# Nanobody replacements against an RNA-binding S4 domain-containing protein

The target is an RNA-binding S4 domain-containing protein: MSNPEIEEIPIRDTMIRLGQLLKLANLVEDGVEATELIKNGLVKVNGEIDDRRGRQLHNGDTVTVNGQTVRVSAPQA

The starting nanobody, numbered sequentially along its chain: QVQLQESGGGLVQAGGSLRLSCAASGRTSSINPMGWYRQAPGKEREFVATIEDTGSTDYADSVKGRFTISRDNAKNTVYLQMNSLKPEDTAVYYCAALVRSSSYSPYVRGSTLYWGQGTQVTVSS

Co-folded model of the target and the binder:
């Protein structure tokens, strides 16, 4: 059961990279903004700063930007 | 539109202290987080510290225990108390603020990262 305060972001694959997730979730306008925010330590994965645009995210991982948190919802293998 | 104005930089002897301030003006609702970055000559700009509107902080390892970030949400102002300064701390210090774009929705629709013009900190041995 998900926390009702956290928006679930469905993905079609089992994995999505951090920069792609930010765009998919509308947490950024484009890839340039995604790169800028990630590189400057303004994005948290599972509550901790992650500055890798290629960070792999799987079902249940959370991402926070500007105080807004989303959770990846992926098909299980 | 947000403007950031840093102050408090200067020349200080090693072991000394400085306090930087950065005031945000303009459309300042939904600023989260605010932070400090620095750039020494010939180096990339590096993260120093951030503070969320809740008071939660993060620091670069190189400044932990020596620098303290704090924030006055009512004034949209962030501070950096720098103690036990070393020559390696010499840099231009930039204030940054992440501001959520205007939205008619409960969802985040992007954010803009604003930068100040920087304030010079020089630590002499």

All structures and binding outcomes here come from computer prediction, not from measurement.

## R100Y/P106Y/Y107D/T112S

What does R100Y/P106Y/Y107D/T112S do in the binder's CDR3 loop? Predicted binding is far weaker, so the starting design remains the baseline. The original residues at most graze target E7, E33, N66 and Q68, yet the new design cannot be placed reliably. Such light contacts do not explain the loss.

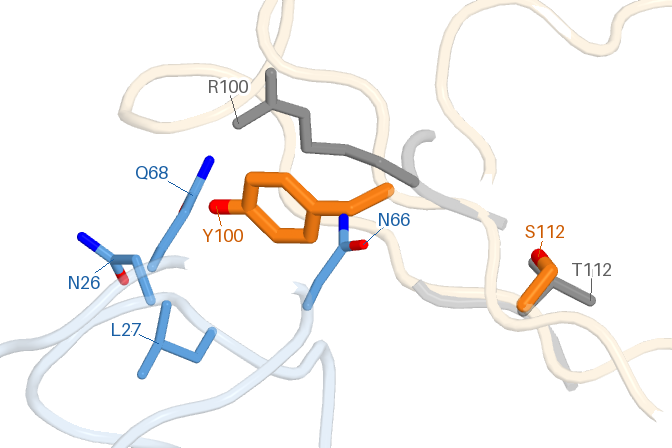
R100Y and T112S near target N26, L27, N66 and Q68, with old side chains gray, new ones orange and target residues blue. Dashes in these pictures mark polar contacts in a single prediction; some don't hold up in repeat predictions, and the text doesn't count them.

## E52M

How does E52M in CDR2 fare? It greatly underperforms the baseline in silico. Binder E52 forms a salt bridge with target K44, which uncharged methionine cannot do. Losing that pairing probably explains why no dependable binding mode emerges.

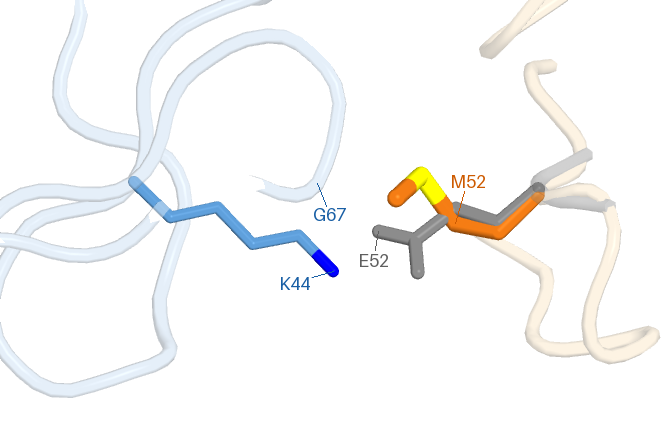
E52M laid onto the baseline's pose, beside target K44 and G67.

## S101K

What follows from S101K in CDR3? Predicted binding is improved, and this design becomes the baseline. Serine has no lasting contact, whereas the longer, positive lysine lies against target E29 and forms a salt bridge with it, the likely source of the gain. Binder F47 and L98 also gain packing with target I49 and L42, respectively.

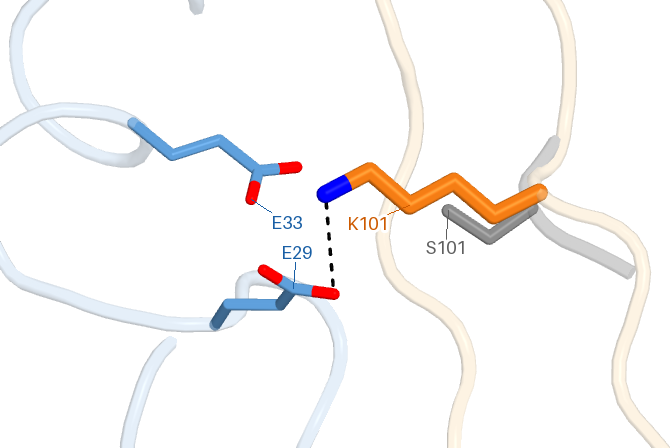
S101K with target E29 and E33.

## P33L/T50D/E52F/D58E

How does P33L/T50D/E52F/D58E, spanning CDR1 and CDR2, compare? Predicted binding is sharply reduced. In the baseline, binder P33 rests on target L42, binder T50 brushes target L42 and I49, and binder E52 and D58 pair with target K44. The design has no trustworthy pose. Removing the acid at 52 may contribute, though the four effects cannot be separated.

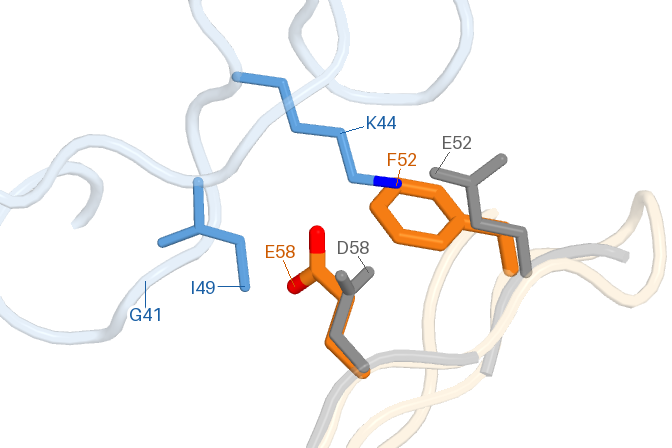
D58E and E52F overlaid on the baseline's pose, with target G41, K44 and I49.

## R109H/L113V

What happens with R109H/L113V in CDR3? The design underperforms in silico by a wide margin. Binder R109 makes a salt bridge to target E7 and leans on N26, while binder L113 sits against target E36, N40 and L42. Both replacements shorten the side chain, and histidine is mostly neutral, which may be why no clear complex forms.

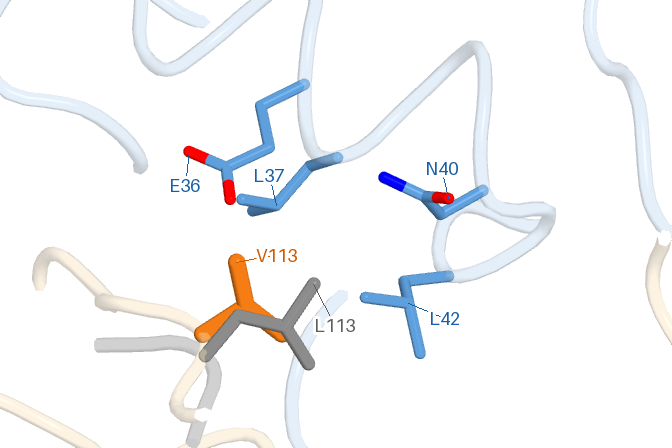
L113V with target E36, L37, N40 and L42.

## L113D

And L113D on its own? Predicted binding is much weaker, with no reliable placement. Aspartate puts a short, negative side chain where leucine meets target E36, N40 and L42. It plausibly suits neither the acidic E36 nor the hydrophobic L42.

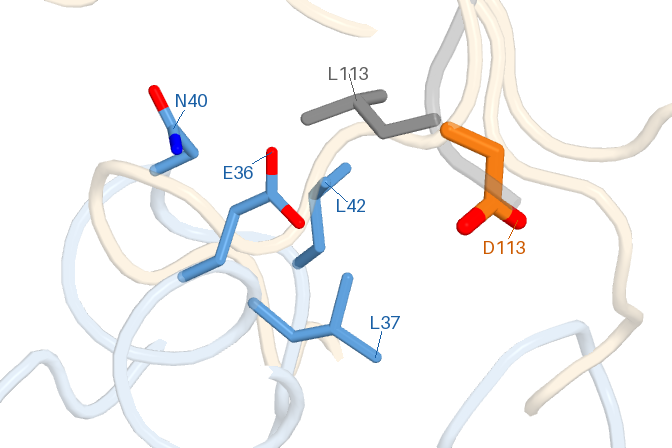
L113D superimposed on the baseline's pose, among target E36, L37, N40 and L42.

## N32L/T50S/V108L/G110Y

What comes of N32L/T50S/V108L/G110Y, across all three CDRs? Predicted binding is greatly reduced. Binder N32 has a backbone hydrogen bond to target N66, and the other three make only glancing contact. Binder G110 skirts target residues 26–29 and E33, so tyrosine may be too bulky there, but the new pose is too uncertain to tell.

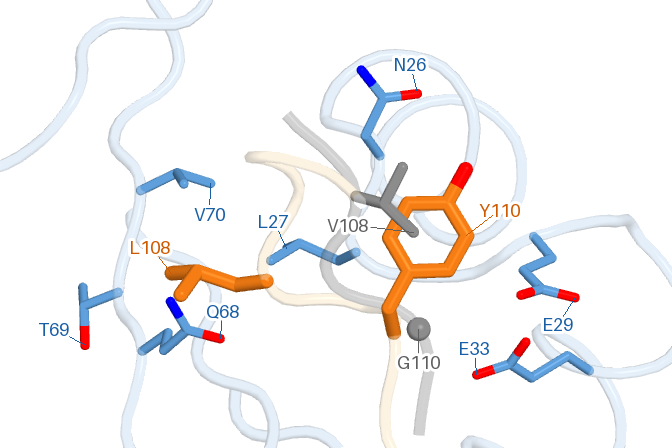
G110Y and V108L on the baseline's pose, near target N26, L27, E29, E33 and Q68.

## Y107G/S111N

How does Y107G/S111N in CDR3 perform? It outperforms the baseline in silico, and both replacements are carried forward with K101. Binder N111 keeps serine's backbone hydrogen bond to target E33 and adds hydrogen bonds to E33, N66 and the L27 backbone. Binder G107 grazes target N26, where tyrosine had no steady partner, and binder V108 now packs against target E29. Either the new bonds or a more flexible loop could be responsible.

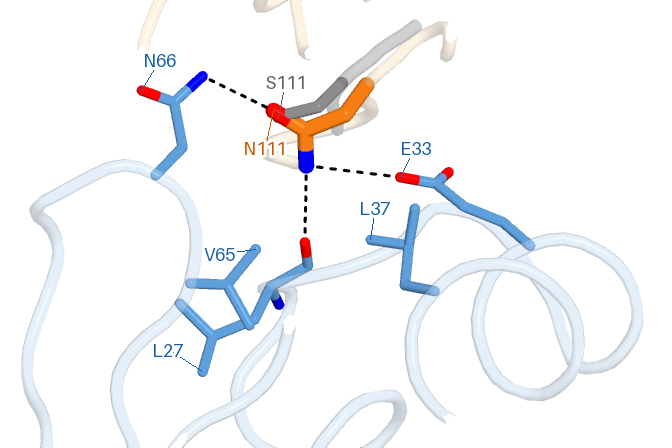
S111N with target L27, E33, L37, V65 and N66.

## D58N

What is the effect of D58N in CDR2? Predicted binding is weaker, so the baseline stands. The neutral amide preserves packing with target I49 but gives up the salt bridge to K44. Binder N111 also loses its bonds to target E33, and binder F47 leaves target I49. Together these losses seem to outweigh a new bridge from binder K101 to target E33.

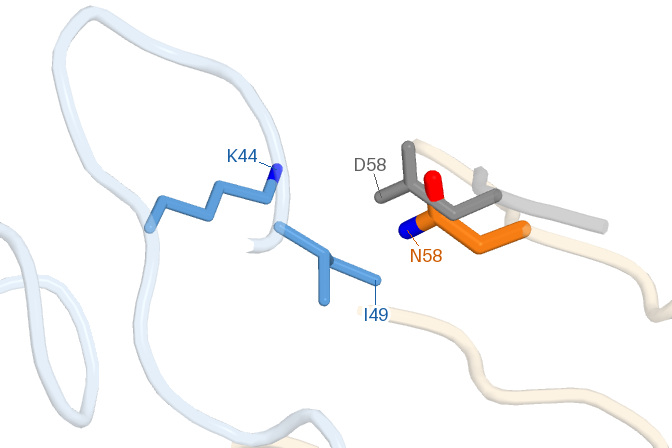
D58N beside target K44 and I49.

## N32R/L98I/V108Y/G110D

Where does N32R/L98I/V108Y/G110D, in CDR1 and CDR3, lead? The design heavily underperforms in silico and finds no convincing pose. Beforehand, binder L98 and V108 rest on target L42 and E29, respectively, while binder N32 and G110 touch only lightly. Aspartate at 110 might be repelled by nearby target E29 and E33, though any of the four could contribute.

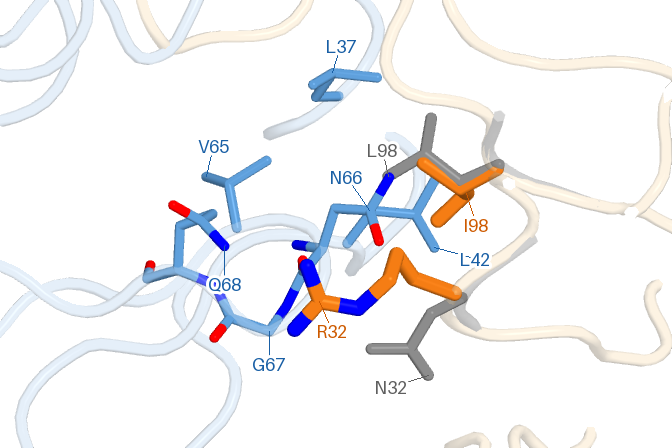
L98I and N32R laid onto the baseline's pose, near target L37, L42, V65 and N66.

## L113V

What does L113V do alone? Predicted binding is far weaker. Valine still meets target E36 and L42 but no longer reaches N40. Binder R109 also loses its contacts with target E7 and L27, and binder N111 a hydrogen bond to target E33. Hydrophobicity alone appears insufficient here: leucine's length and shape may help seat CDR3.

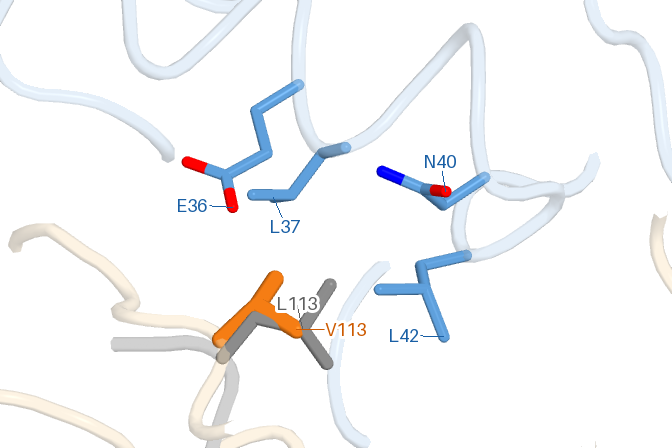
L113V among target E36, L37, N40 and L42.

## D58E

How does D58E compare with the baseline? Predicted binding is reduced. Glutamate retains the charge and the packing with target I49, yet the salt bridge to K44 disappears, perhaps because the longer chain misplaces the acid. Contacts shift elsewhere too: binder S30, K101 and G110 gain polar interactions, while F47 and V108 lose packing.

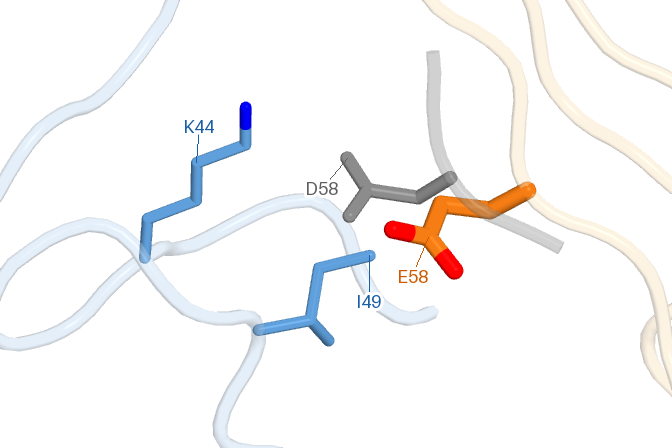
D58E beside target K44 and I49.

## K101N

What about K101N in CDR3? It underperforms markedly in silico. Lysine's packing and salt bridge with target E29 shrink to a faint touch, and binder D58 lets go of target K44 and I49. New backbone bonds from binder G110 and N111 do not compensate. Like serine, asparagine seems to lack the reach and charge for this acidic patch.

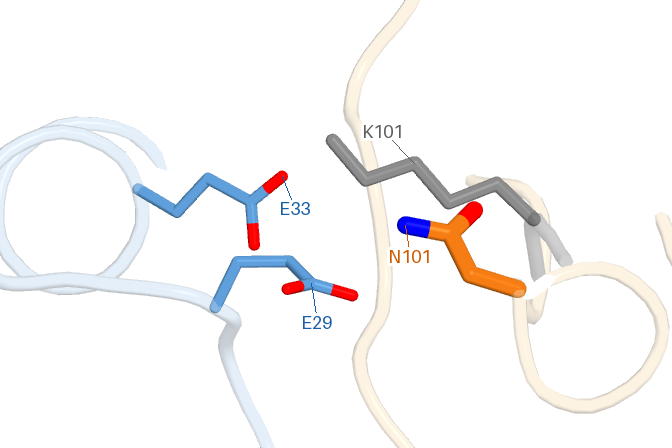
K101N with target E29 and E33.

## N32D/D58N/N111S/T112S

What results from N32D/D58N/N111S/T112S, across all three CDRs? Predicted binding is stronger, making this the baseline. Contacts gather on target N66: binder D32 packs and makes a backbone hydrogen bond where asparagine only grazed, and binder S30 and L98 add backbone bonds. Binder S111 bonds and packs there too, giving up asparagine's links to target L27 and E33.

Binder N58 keeps target I49 but loses K44, binder K101 gains a bridge to target E33, and position 112 still has no steady partner. Since D58N alone underperforms, the other replacements probably offset it, but none can be credited individually.

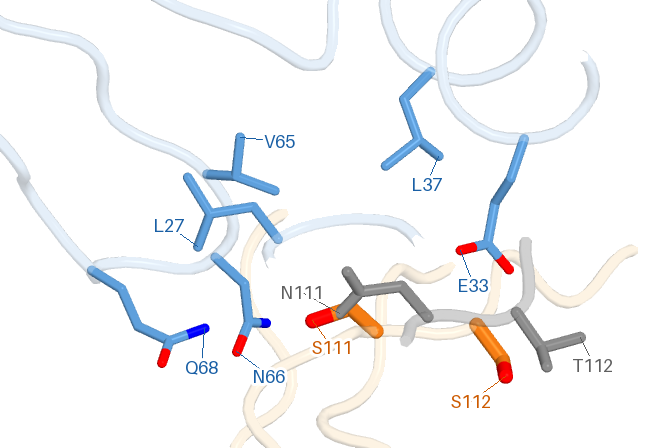
N111S and T112S near target L27, E33, L37, V65, N66 and Q68.

## I31L/D32N/S111K/L113F

How does I31L/D32N/S111K/L113F, in CDR1 and CDR3, fare? Predicted binding is steeply reduced, with no dependable pose. In the baseline, binder D32 and S111 hold target N66, which binder I31 brushes, and binder L113 lies on target E36 and L42. The larger lysine and phenylalanine may crowd these sites, although neither is tested alone.

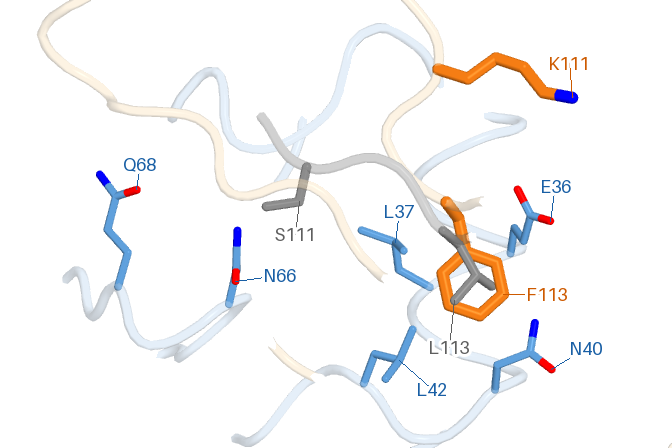
L113F and S111K near target E36, L37, N40, L42, N66 and Q68.

## D32T/L98H/V99L/R109L

What does D32T/L98H/V99L/R109L do in the same loops? It underperforms severely in silico and cannot be placed with confidence. Binder D32, L98 and, faintly, V99 all meet target N66, with L98 also against target L37. Binder R109 bridges to target E7 and contacts A25, L27 and Q68. Losing that charge, or making position 98 more polar, could unsettle this network.

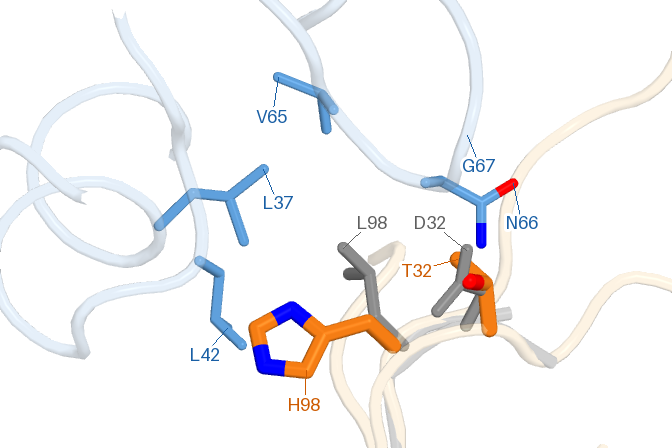
L98H and D32T overlaid on the baseline's pose, with target L37, L42, V65, N66 and G67.

## L113Q

What happens with L113Q in CDR3? Predicted binding is much weaker. Glutamine stays against target L42 and gains a hydrogen bond to N40, but loses leucine's packing with E36. Binder S111 also parts from target N66, and framework W115 from target N40. The added bond appears a poor trade for leucine's nonpolar fit.

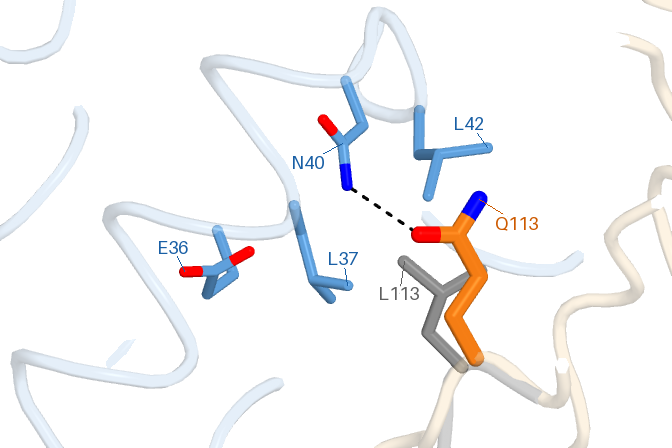
L113Q among target E36, L37, N40 and L42.

## R100W

How does R100W in CDR3 perform? Predicted binding is greatly reduced, and the baseline is kept. Here binder R100 hydrogen-bonds to the backbone and side chain of target N66 and lies against Q68. Rigid, bulky tryptophan probably cannot reproduce arginine's flexible bonding, and no reliable complex emerges.

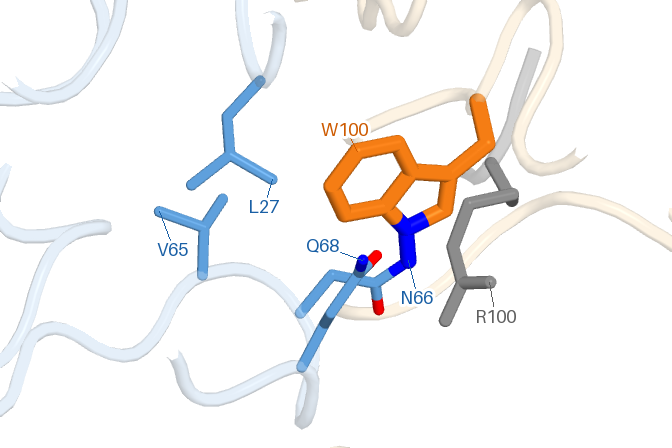
R100W with target L27, V65, N66 and Q68.

## N32D/D58N/S101K/Y107G/T112S

The best design overall carries these replacements, with position 111 back at serine, and far outperforms the starting nanobody in silico.

Its sequence is: QVQLQESGGGLVQAGGSLRLSCAASGRTSSIDPMGWYRQAPGKEREFVATIEDTGSTNYADSVKGRFTISRDNAKNTVYLQMNSLKPEDTAVYYCAALVRKSSYSPGVRGSSLYWGQGTQVTVSS

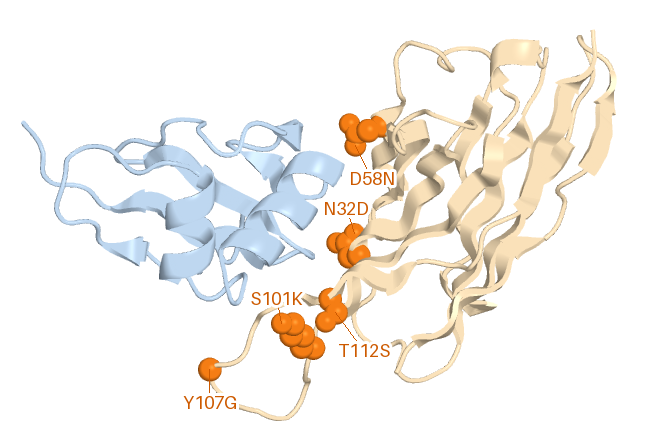
The whole final complex, with the target pale blue, the binder pale orange and side chains that differ from the start as orange spheres.

## What this target wants from a binder

The predictions favor complementary charges: lysine at binder 101 for target E29 and E33, and glutamate at 52 for target K44. Arginine at 109 pairs with target E7, though it is never replaced alone. At 58, aspartate beats asparagine and glutamate as single changes, but the best design does without it.

They also favor leucine at 113, against target E36 and L42, and a hydrogen-bond network around target N66 from binder S30, D32, L98, R100 and S111. Binder P33 adds packing with target L42, and framework Y37 and W115 meet target N40.

The changes to avoid, by these predictions, are removing the charge at 52 or 101, putting a shorter or polar residue at 113, and placing an aromatic ring at 100. Replacing G110 also looks risky, though that evidence comes only from combined replacements.